# Design review: a minibinder against a putative pyrroline-5-carboxylate reductase

Target, from Bifidobacterium minimum (possibly a single domain of the protein): MRFGFVGCGNMGGAILSGAISTGVLDKEHVAVFDVSPTVSRHWKDGGISVLGDDEQVTHWADIIILAVKPQDAVEALKQCGAGLDGKVLVSIVAGYSVVRLSRLVTGTPRILRVLPNTPALVREGAFAVSSDSDLRRDELGVVVGVLDALGIVELVPERLIDAVRAGAEKSREL

Starting binder: MDDDEREFFEILIEILENVGSFREAIEAFDKLEEFMEERERRDDGGSKREIRLFRFFRRFFLAQIFENN

Computed backbone of the complex, before any changes:
């Protein structure tokens, strides 16, 4: 199964680096695109396939990891285009619920929300993964398998992920 | 997901949706933890996973509060 990274900076890069170094993903099954020429050059120099734009990634991959900064997500999803149709879209972008993502995409991907806690350069990451997505069982198993190599994974209701973010925002308002 | 796990997640969601401050959230989590530990001691048997999940989410929630993204 081919993994495509749309955005591969801090968090996306940590996931990709960890997945390659643990051997859970092979370089030949990964392609990336990042709008930053510096980020793209870094991955190309590391032997990772770098494609020309977001849409090339979504056409090539079976599973797309959306790992852009929150301010870049709207434009990145627009640029992903129809290549998302029938694909898996795994989002680690803070502040974008499944409902919001589904309104922004062009096609009809199966969307999985993952809320990471810290970059996982070593096996100390934490990931809250939605348990009630429409991913197929084998698709979810592959994604969870990658994240398990990077840290602790807990499958939880999407509503709990939403509640964690809402509660955290209220709690910051001292 | 079994009925105990569903109940646990619903309690967490209710706490998070209804707390108005960091202090209220911490107090509610502390009381829930005490309740869950007492239930495990009474030979409930099925709460060990719930306590692990609770501790994961408390730590995860605190990290989300202090994250600068």
């Amino acid at each position: 199964m081919r993994f495509g990274f749309v955005g591969c900076g801090n968090m996306g890069g940590a996931i990709l680096s960890g997945a390659i170094s643990t051997g859970v993903l092979d370089k030949e099954h990964v392609a990336v695109f990042d709008v930053s020429p510096t980020v793209s050059r870094h991955w190309k120099d590391g032997g990772i396939s770098v494609l020309g734009d977001d849409e090339q990634v979504t056409h090539w991959a079976d599973i797309i990891i959306l790992a852009v900064k929150p301010q870049d997500a709207v434009e990145a999803l627009k640029q992903c285009g129809a290549g998302l149709d029938g694909k898996v879209l795994v989002s680690i972008v803070a502040g974008y619920s499944v409902v919001r993502l589904s309104r922004l995409v062009t096609g009809t991907p199966r969307i999985l929300r993952v809320l990471p806690n810290t970059p996982a350069l070593v096996r100390e990451g934490a990931f809250a993964v939605s348990s009630d997505s429409d991913l197929r069982r084998d698709e979810l198993g592959v994604v969870v398998g990658v994240l398990d190599a990077l840290g602790i994974v807990e499958l939880v209701p999407e509503r709990l992920i939403d509640a964690v973010r809402a509660g955290a925002e209220k709690s910051r308002e001292l | 997901m079994d009925d105990d796990e569903r109940e646990f997640f619903e309690i967490l969601i209710e706490i998070l949706e209804n707390v108005g401050s960091f202090r209220e959230a911490i107090e509610a989590f502390d009381k829930l933890e005490e309740f869950m530990e007492e239930r495990e001691r009474r030979d409930d048997g099925g709460s060990k996973r719930e306590i692990r999940l609770f501790r994961f989410f408390r730590r995860f929630f605190l990290a989300q509060i202090f994250e600068n993204n």

The site combined a helical stretch of the target, from R159 to R172, with neighbouring strands carrying L115, A126, A128 and E154. The 69-residue binder laid its first helix against R159, L160 and A163, touched S171 with its second, and ran its third across both the strands and the helical stretch. Throughout, residues numbered up to 69 are the binder's and higher numbers are the target's.

All structures and binding outcomes here are computational estimates, and none was measured. Each step mutated the best design so far, called the parent.

## 1. F57M/F60A/Q64F/E67F

In the third helix, F57 rested on V156, L160 and V164, while F60 spanned the strands around L115 and A126. Q64 hydrogen-bonded to R165, and E67 grazed N117 and R172. The variant was a poorer predicted binder and could not be placed reliably. Lost aromatic packing or the missing glutamine amide may have contributed.

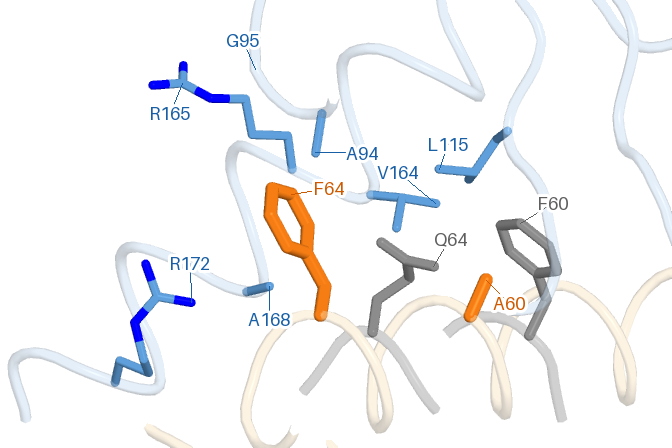
Q64F and F60A near L115, V164 and R165, with old side chains gray, new ones orange and target residues blue. Each close-up shows one of several predicted models, with close polar atoms joined by dashes; some don't hold up in repeat predictions, and the text doesn't count them.

## 2. M1V/E17F/S21L/A63L

E17 formed a salt bridge with R159, whereas M1, S21 and A63 only brushed P157, S171 and N117, respectively. This combination was predicted to bind far worse, and no dependable pose emerged. Removing the charge pair is a plausible cause, though it was not tested alone.

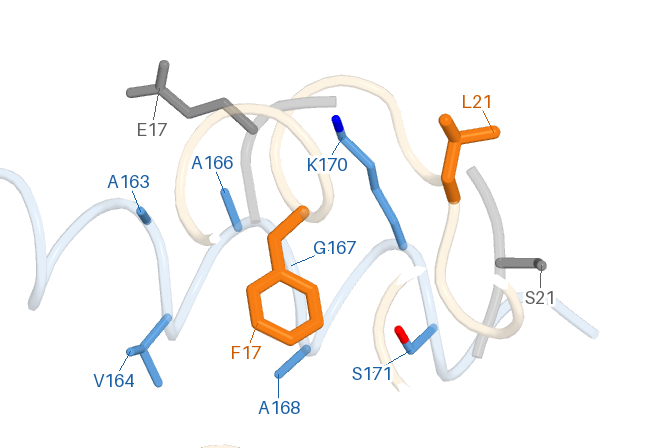
E17F and S21L overlaid on the parent's pose, near target A163, G167 and S171.

## 3. L16E/L53Q

L16 sat against A163 and V164, and L53 against E154. The predicted effect of replacing both was strongly negative. The new contacts were uncertain, but a glutamate at 16 would probably pay heavily for shedding its water against a nonpolar patch.

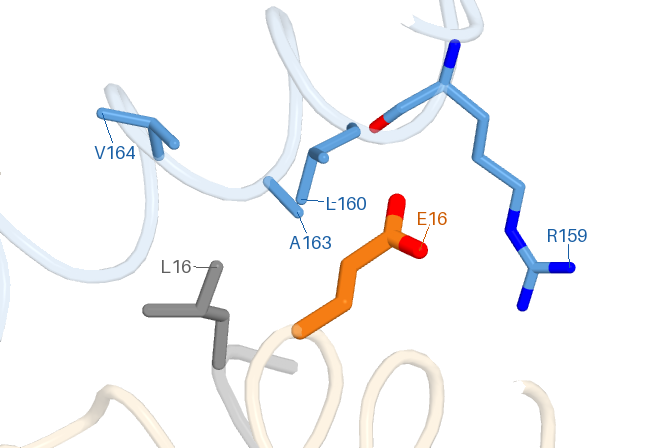
L16E superimposed on the parent's pose, with target L160, A163 and V164.

## 4. L16G/L53A/F57I/F61L

L16 and F57 met the target around V164, L53 touched E154, and F61 covered G167 and A168. The result was expected to be a much weaker binder, with no convincing placement. All four side chains shrank, which likely thinned the hydrophobic face, and glycine may also have loosened the first helix.

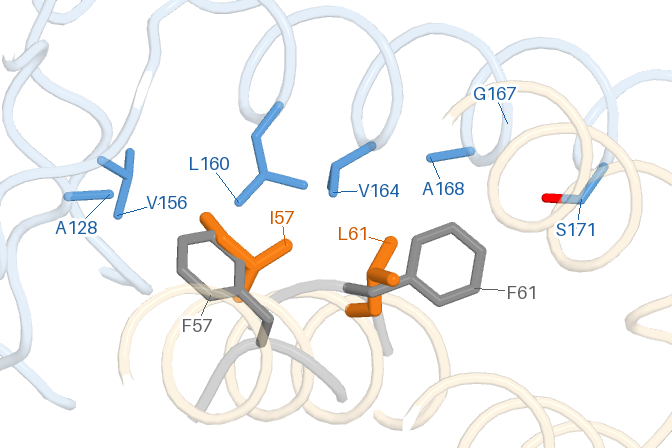
F57I and F61L beside target L160, V164, G167 and A168.

## 5. F60L

The ring of F60 contacted L115, P116, N117, A126 and A128. The leucine variant was a better predicted binder and became the parent. L60 kept only L115 and N117, while F56 gained F127 and Q64 lost V164. A smaller, still hydrophobic side chain may have let the helix settle more comfortably on the strands, despite touching less itself.

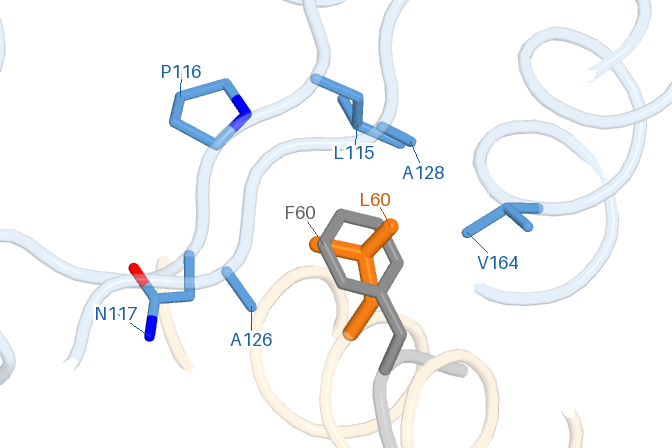
F60L among target L115, P116, N117, A126 and A128.

## 6. G20Y/L53N/L60I/A63P

G20, in a loop, skimmed K170. L53 leaned on E154, L60 on L115 and N117, and A63 on N117. These mutations were expected to hurt badly, and the binding geometry was unresolved. Proline is a natural suspect because it breaks a helix's backbone hydrogen bonding, but the other three could share the blame.

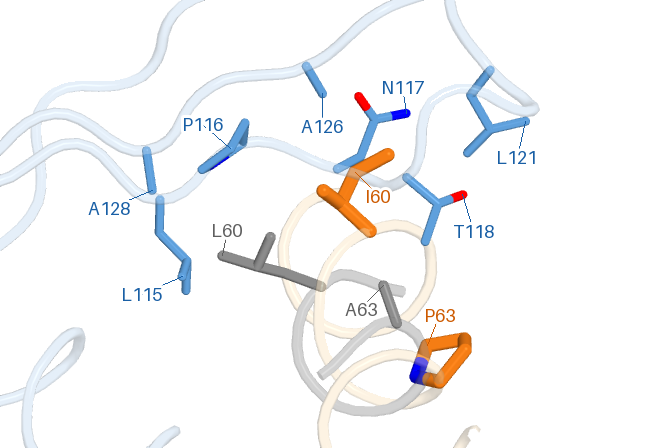
L60I and A63P facing target L115, N117 and T118.

## 7. Q64N

Q64 packed against L115 and R165 and hydrogen-bonded to R165 and the backbone of P116, with a further backbone bond to R172. The asparagine variant was predicted to bind worse. N64 retained L115 and the bonds to both arginines, but lost the P116 bond and the packing against R165. One methylene shorter, its amide apparently could not reach across the site.

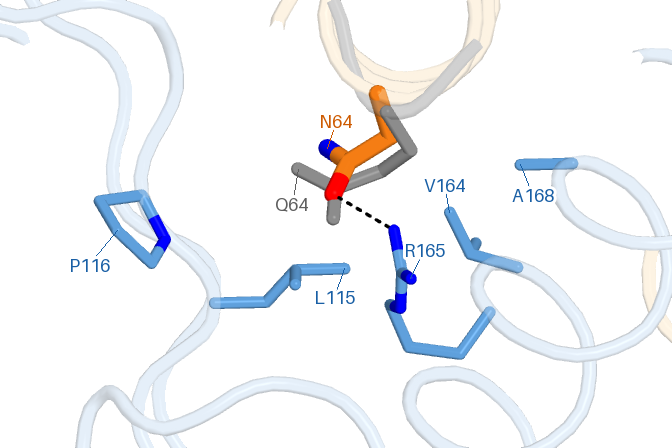
Q64N with target L115, P116 and R165.

## 8. F56H

F56 lay across A126, F127, A128, I152 and E154. This single mutation produced a far poorer predicted binder, with no trustworthy pose. Histidine keeps a flat ring but is much more polar, suggesting that this patch needs hydrophobic cover.

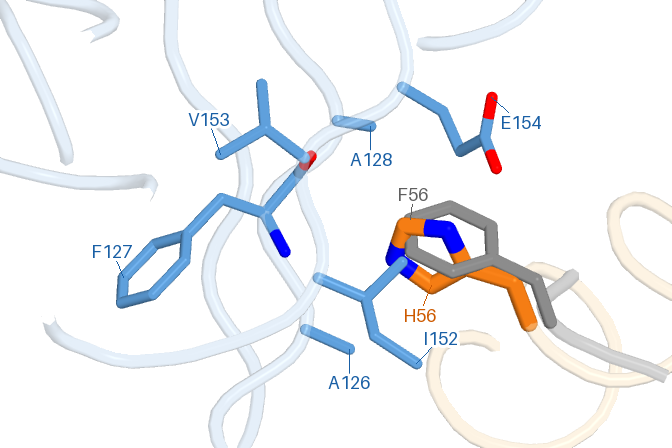
F56H laid onto the parent's pose, by target A126, F127, I152 and E154.

## 9. F61L/Q64L

F61 covered G167 and A168, while Q64 linked P116, R165 and R172. The predicted effect of the two leucines was negative. L61 held only A168, and L64 made glancing contacts without hydrogen bonds. E17 gained a backbone bond to K170 and R59 reached A126, but these seemingly did not offset the loss of the ring and amide.

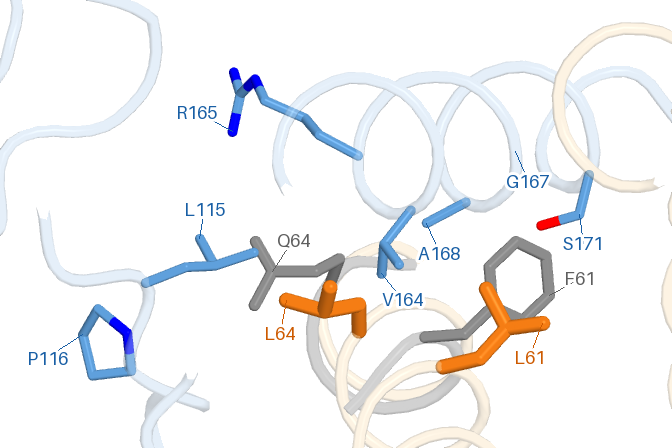
Q64L and F61L near target P116, R165, G167 and A168.

## 10. I13K/E17Y/R52I/L60A

I13 nestled against R159, L160 and A163, and L60 against L115 and N117. E17 and R52 formed salt bridges with R159 and E154, respectively. The variant was predicted to bind much worse and lacked a reliable pose. Removing both bridges, placing lysine near R159 and trimming L60 could each have been costly.

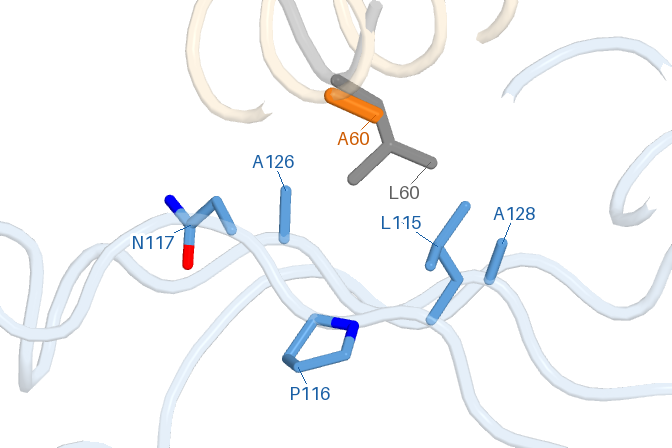
L60A overlaid on the parent's pose, with target L115, N117 and A126.

## 11. E67F

E67, near the end of the third helix, touched T118 in this parent. The predicted effect was neutral, and the mutation was not kept. F67 also touched T118, suggesting that this peripheral position cared little about charge or aromaticity.

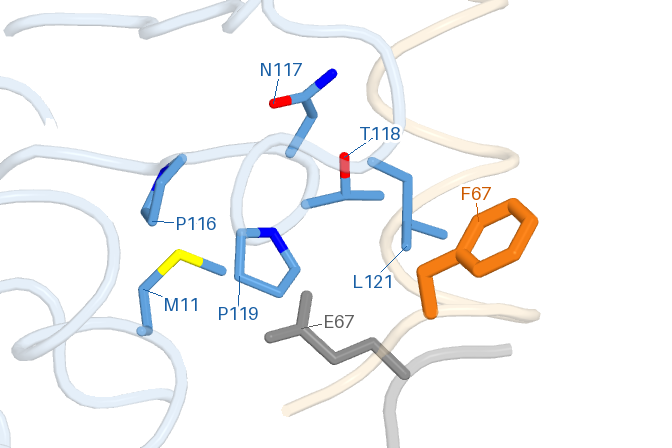
E67F beside target N117, T118 and P119.

## 12. V19D/L53R

The loop residue V19 rested on G167, and L53 on E154. The pair was expected to hurt severely, and the new contacts could not be established. Although arginine might seem a good partner for E154, burying new charges at either position may have cost more than any pairing returned.

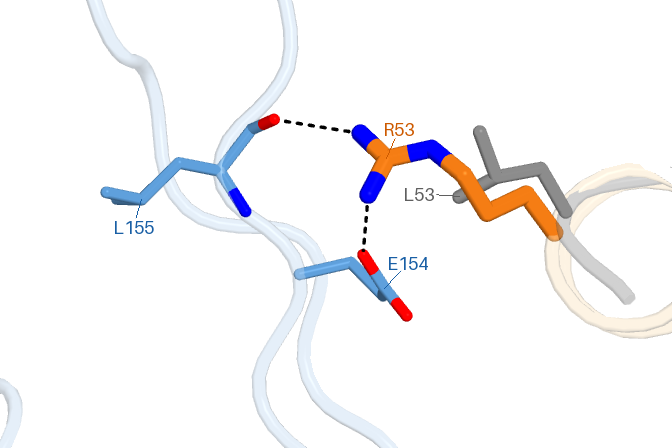
L53R next to target E154 and L155.

## 13. M1L/F22V/F56N/E67R

M1 contacted P157, F22 met S171, F56 covered the strands around A126, and E67 touched T118. This variant was a much poorer predicted binder, with no settled placement. A polar residue at 56 echoed step 8 and may explain much of the loss.

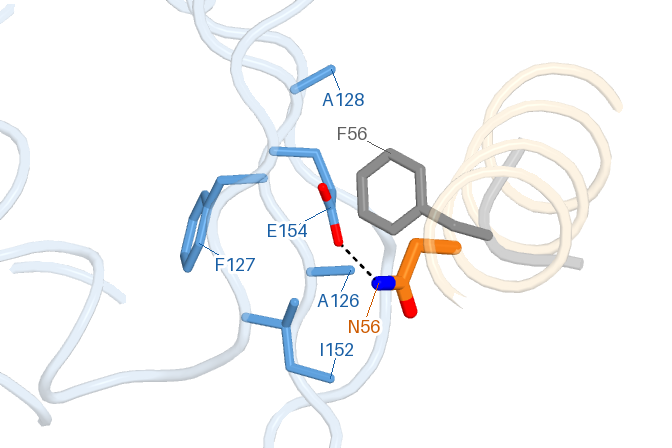
F56N against target A126, F127, A128 and E154.

## 14. V19S/F57M

V19 lay against G167, and F57 against V156, L160 and V164. The double mutant was predicted to bind better, and both changes were carried forward. S19 and E17 each gained a backbone hydrogen bond to K170, while M57 packed only against L160. A repositioned loop or a more adaptable side chain at 57 may have helped. F57M had also appeared in the unsuccessful step 1, so its own contribution remained unclear.

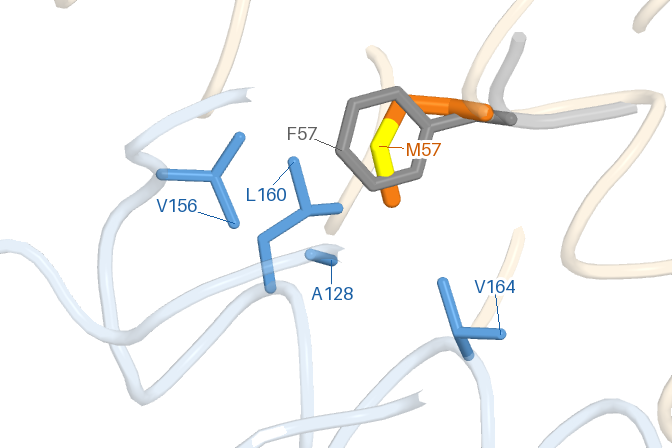
F57M among target V156, L160 and V164.

## 15. I13E/S21A/L53F/F61L

I13 contacted R159, L160 and A163, and S21 lightly touched S171 and L174. L53 met E154, and F61 covered G167 and A168. The variant was expected to be a far weaker binder, and its pose was uncertain. As in step 10, a charge replaced I13, possibly spoiling its packing. F61L again accompanied a loss, though never on its own.

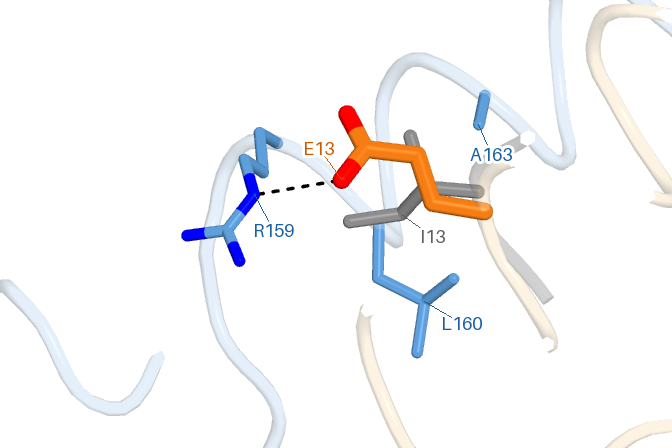
I13E facing target R159, L160 and A163.

## 16. S19T/F22M

S19 made a backbone hydrogen bond to K170, and F22 both packed against S171 and bonded to it through the backbone. The design was predicted to bind worse. M22 preserved both interactions, but T19 only grazed K170. L60 traded L115 for A126, F61 gained V164, and I65 lost its backbone bond to R172. Threonine's branching may have disturbed the loop, although a shift caused by M22 is also possible.

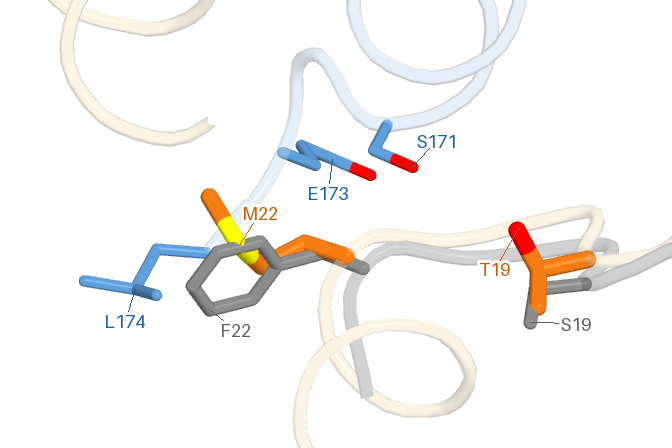
F22M and S19T near target S171, E173 and L174.

## 17. I65V

I65 sat against A168 and S171, with a backbone hydrogen bond to R172. The mutation was expected to help and joined the parent. V65 kept both packing contacts but lost the bond, so the contacts do not explain the gain.

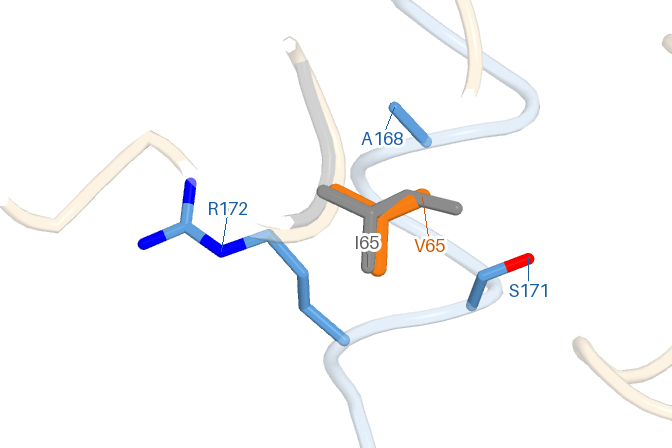
I65V with target A168, S171 and R172.

## 18. L53I/F56L/F61Y/E67F

L53 touched E154, F56 covered the strands around A126, F61 lay over G167 and A168, and E67 now just brushed R172. The predicted effect was positive, and all four mutations were kept.

I53 added V156, and L56 retained A126, A128 and E154 while giving up F127 and I152. Y61 kept the ring's contacts and hydrogen-bonded to S171, whereas F67 had no consistent partner. Elsewhere, R49 bonded to the backbone of L155, and E17 and R52 gained packing against A163 and E154. Contacts of M1 with P157, F9 with V156 and Q64 with L115 disappeared. The tyrosine hydroxyl and a better aliphatic fit on the strands are plausible contributors, but neither was isolated.

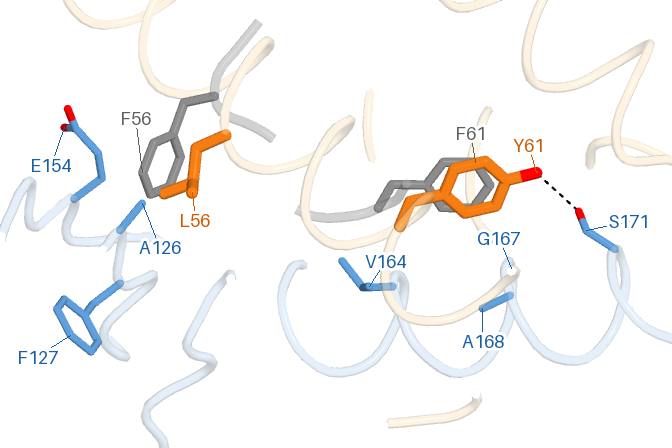
F56L and F61Y with target A126, E154, G167, A168 and S171.

## The resulting design

The best design came from step 18: MDDDEREFFEILIEILENSGSFREAIEAFDKLEEFMEERERRDDGGSKREIRIFRLMRRLYLAQVFFNN

It carried V19S/L53I/F56L/F57M/F60L/F61Y/I65V/E67F and was a far better predicted binder than the starting design, with a confidently modelled interface.

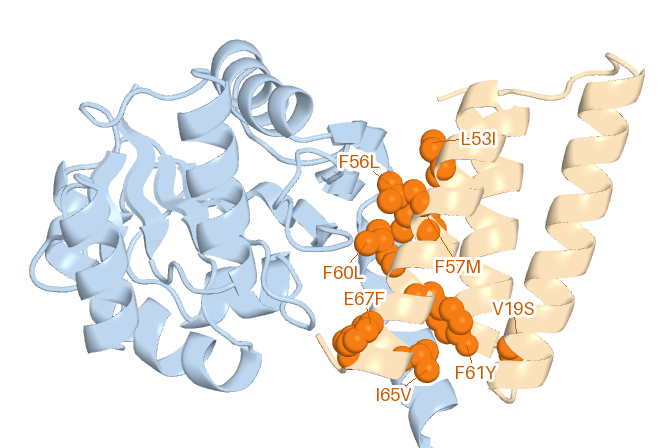
The whole final complex, with the target pale blue, the binder pale orange and side chains changed from the start as orange spheres.

## What this target wants

The predictions favored a hydrophobic face built largely from medium-sized side chains. Binder I13, L16 and M57 covered the target helix around L160, A163 and V164, while I53, L56 and L60 covered the strands. Leucine beat phenylalanine at 60 and valine beat isoleucine at 65, each as a single mutation. Position 56 appeared to need nonpolar character more than a ring.

Around that face, the favored design had tyrosine at 61 reaching S171, glutamine at 64 and serine in the loop at 19. It also paired charges with the target's E154 and R159, through R52 and, in the final model, E10. Position 67 seemed to contribute little.

The predictions argued most directly against a polar residue at 56 and against shortening Q64. On the weaker evidence of combined mutations, they also disfavored charges at 13 or 16, polar residues at 53, alanine at 60, leucine at 61, removal of the salt bridges, and glycine or proline within the contacting helices.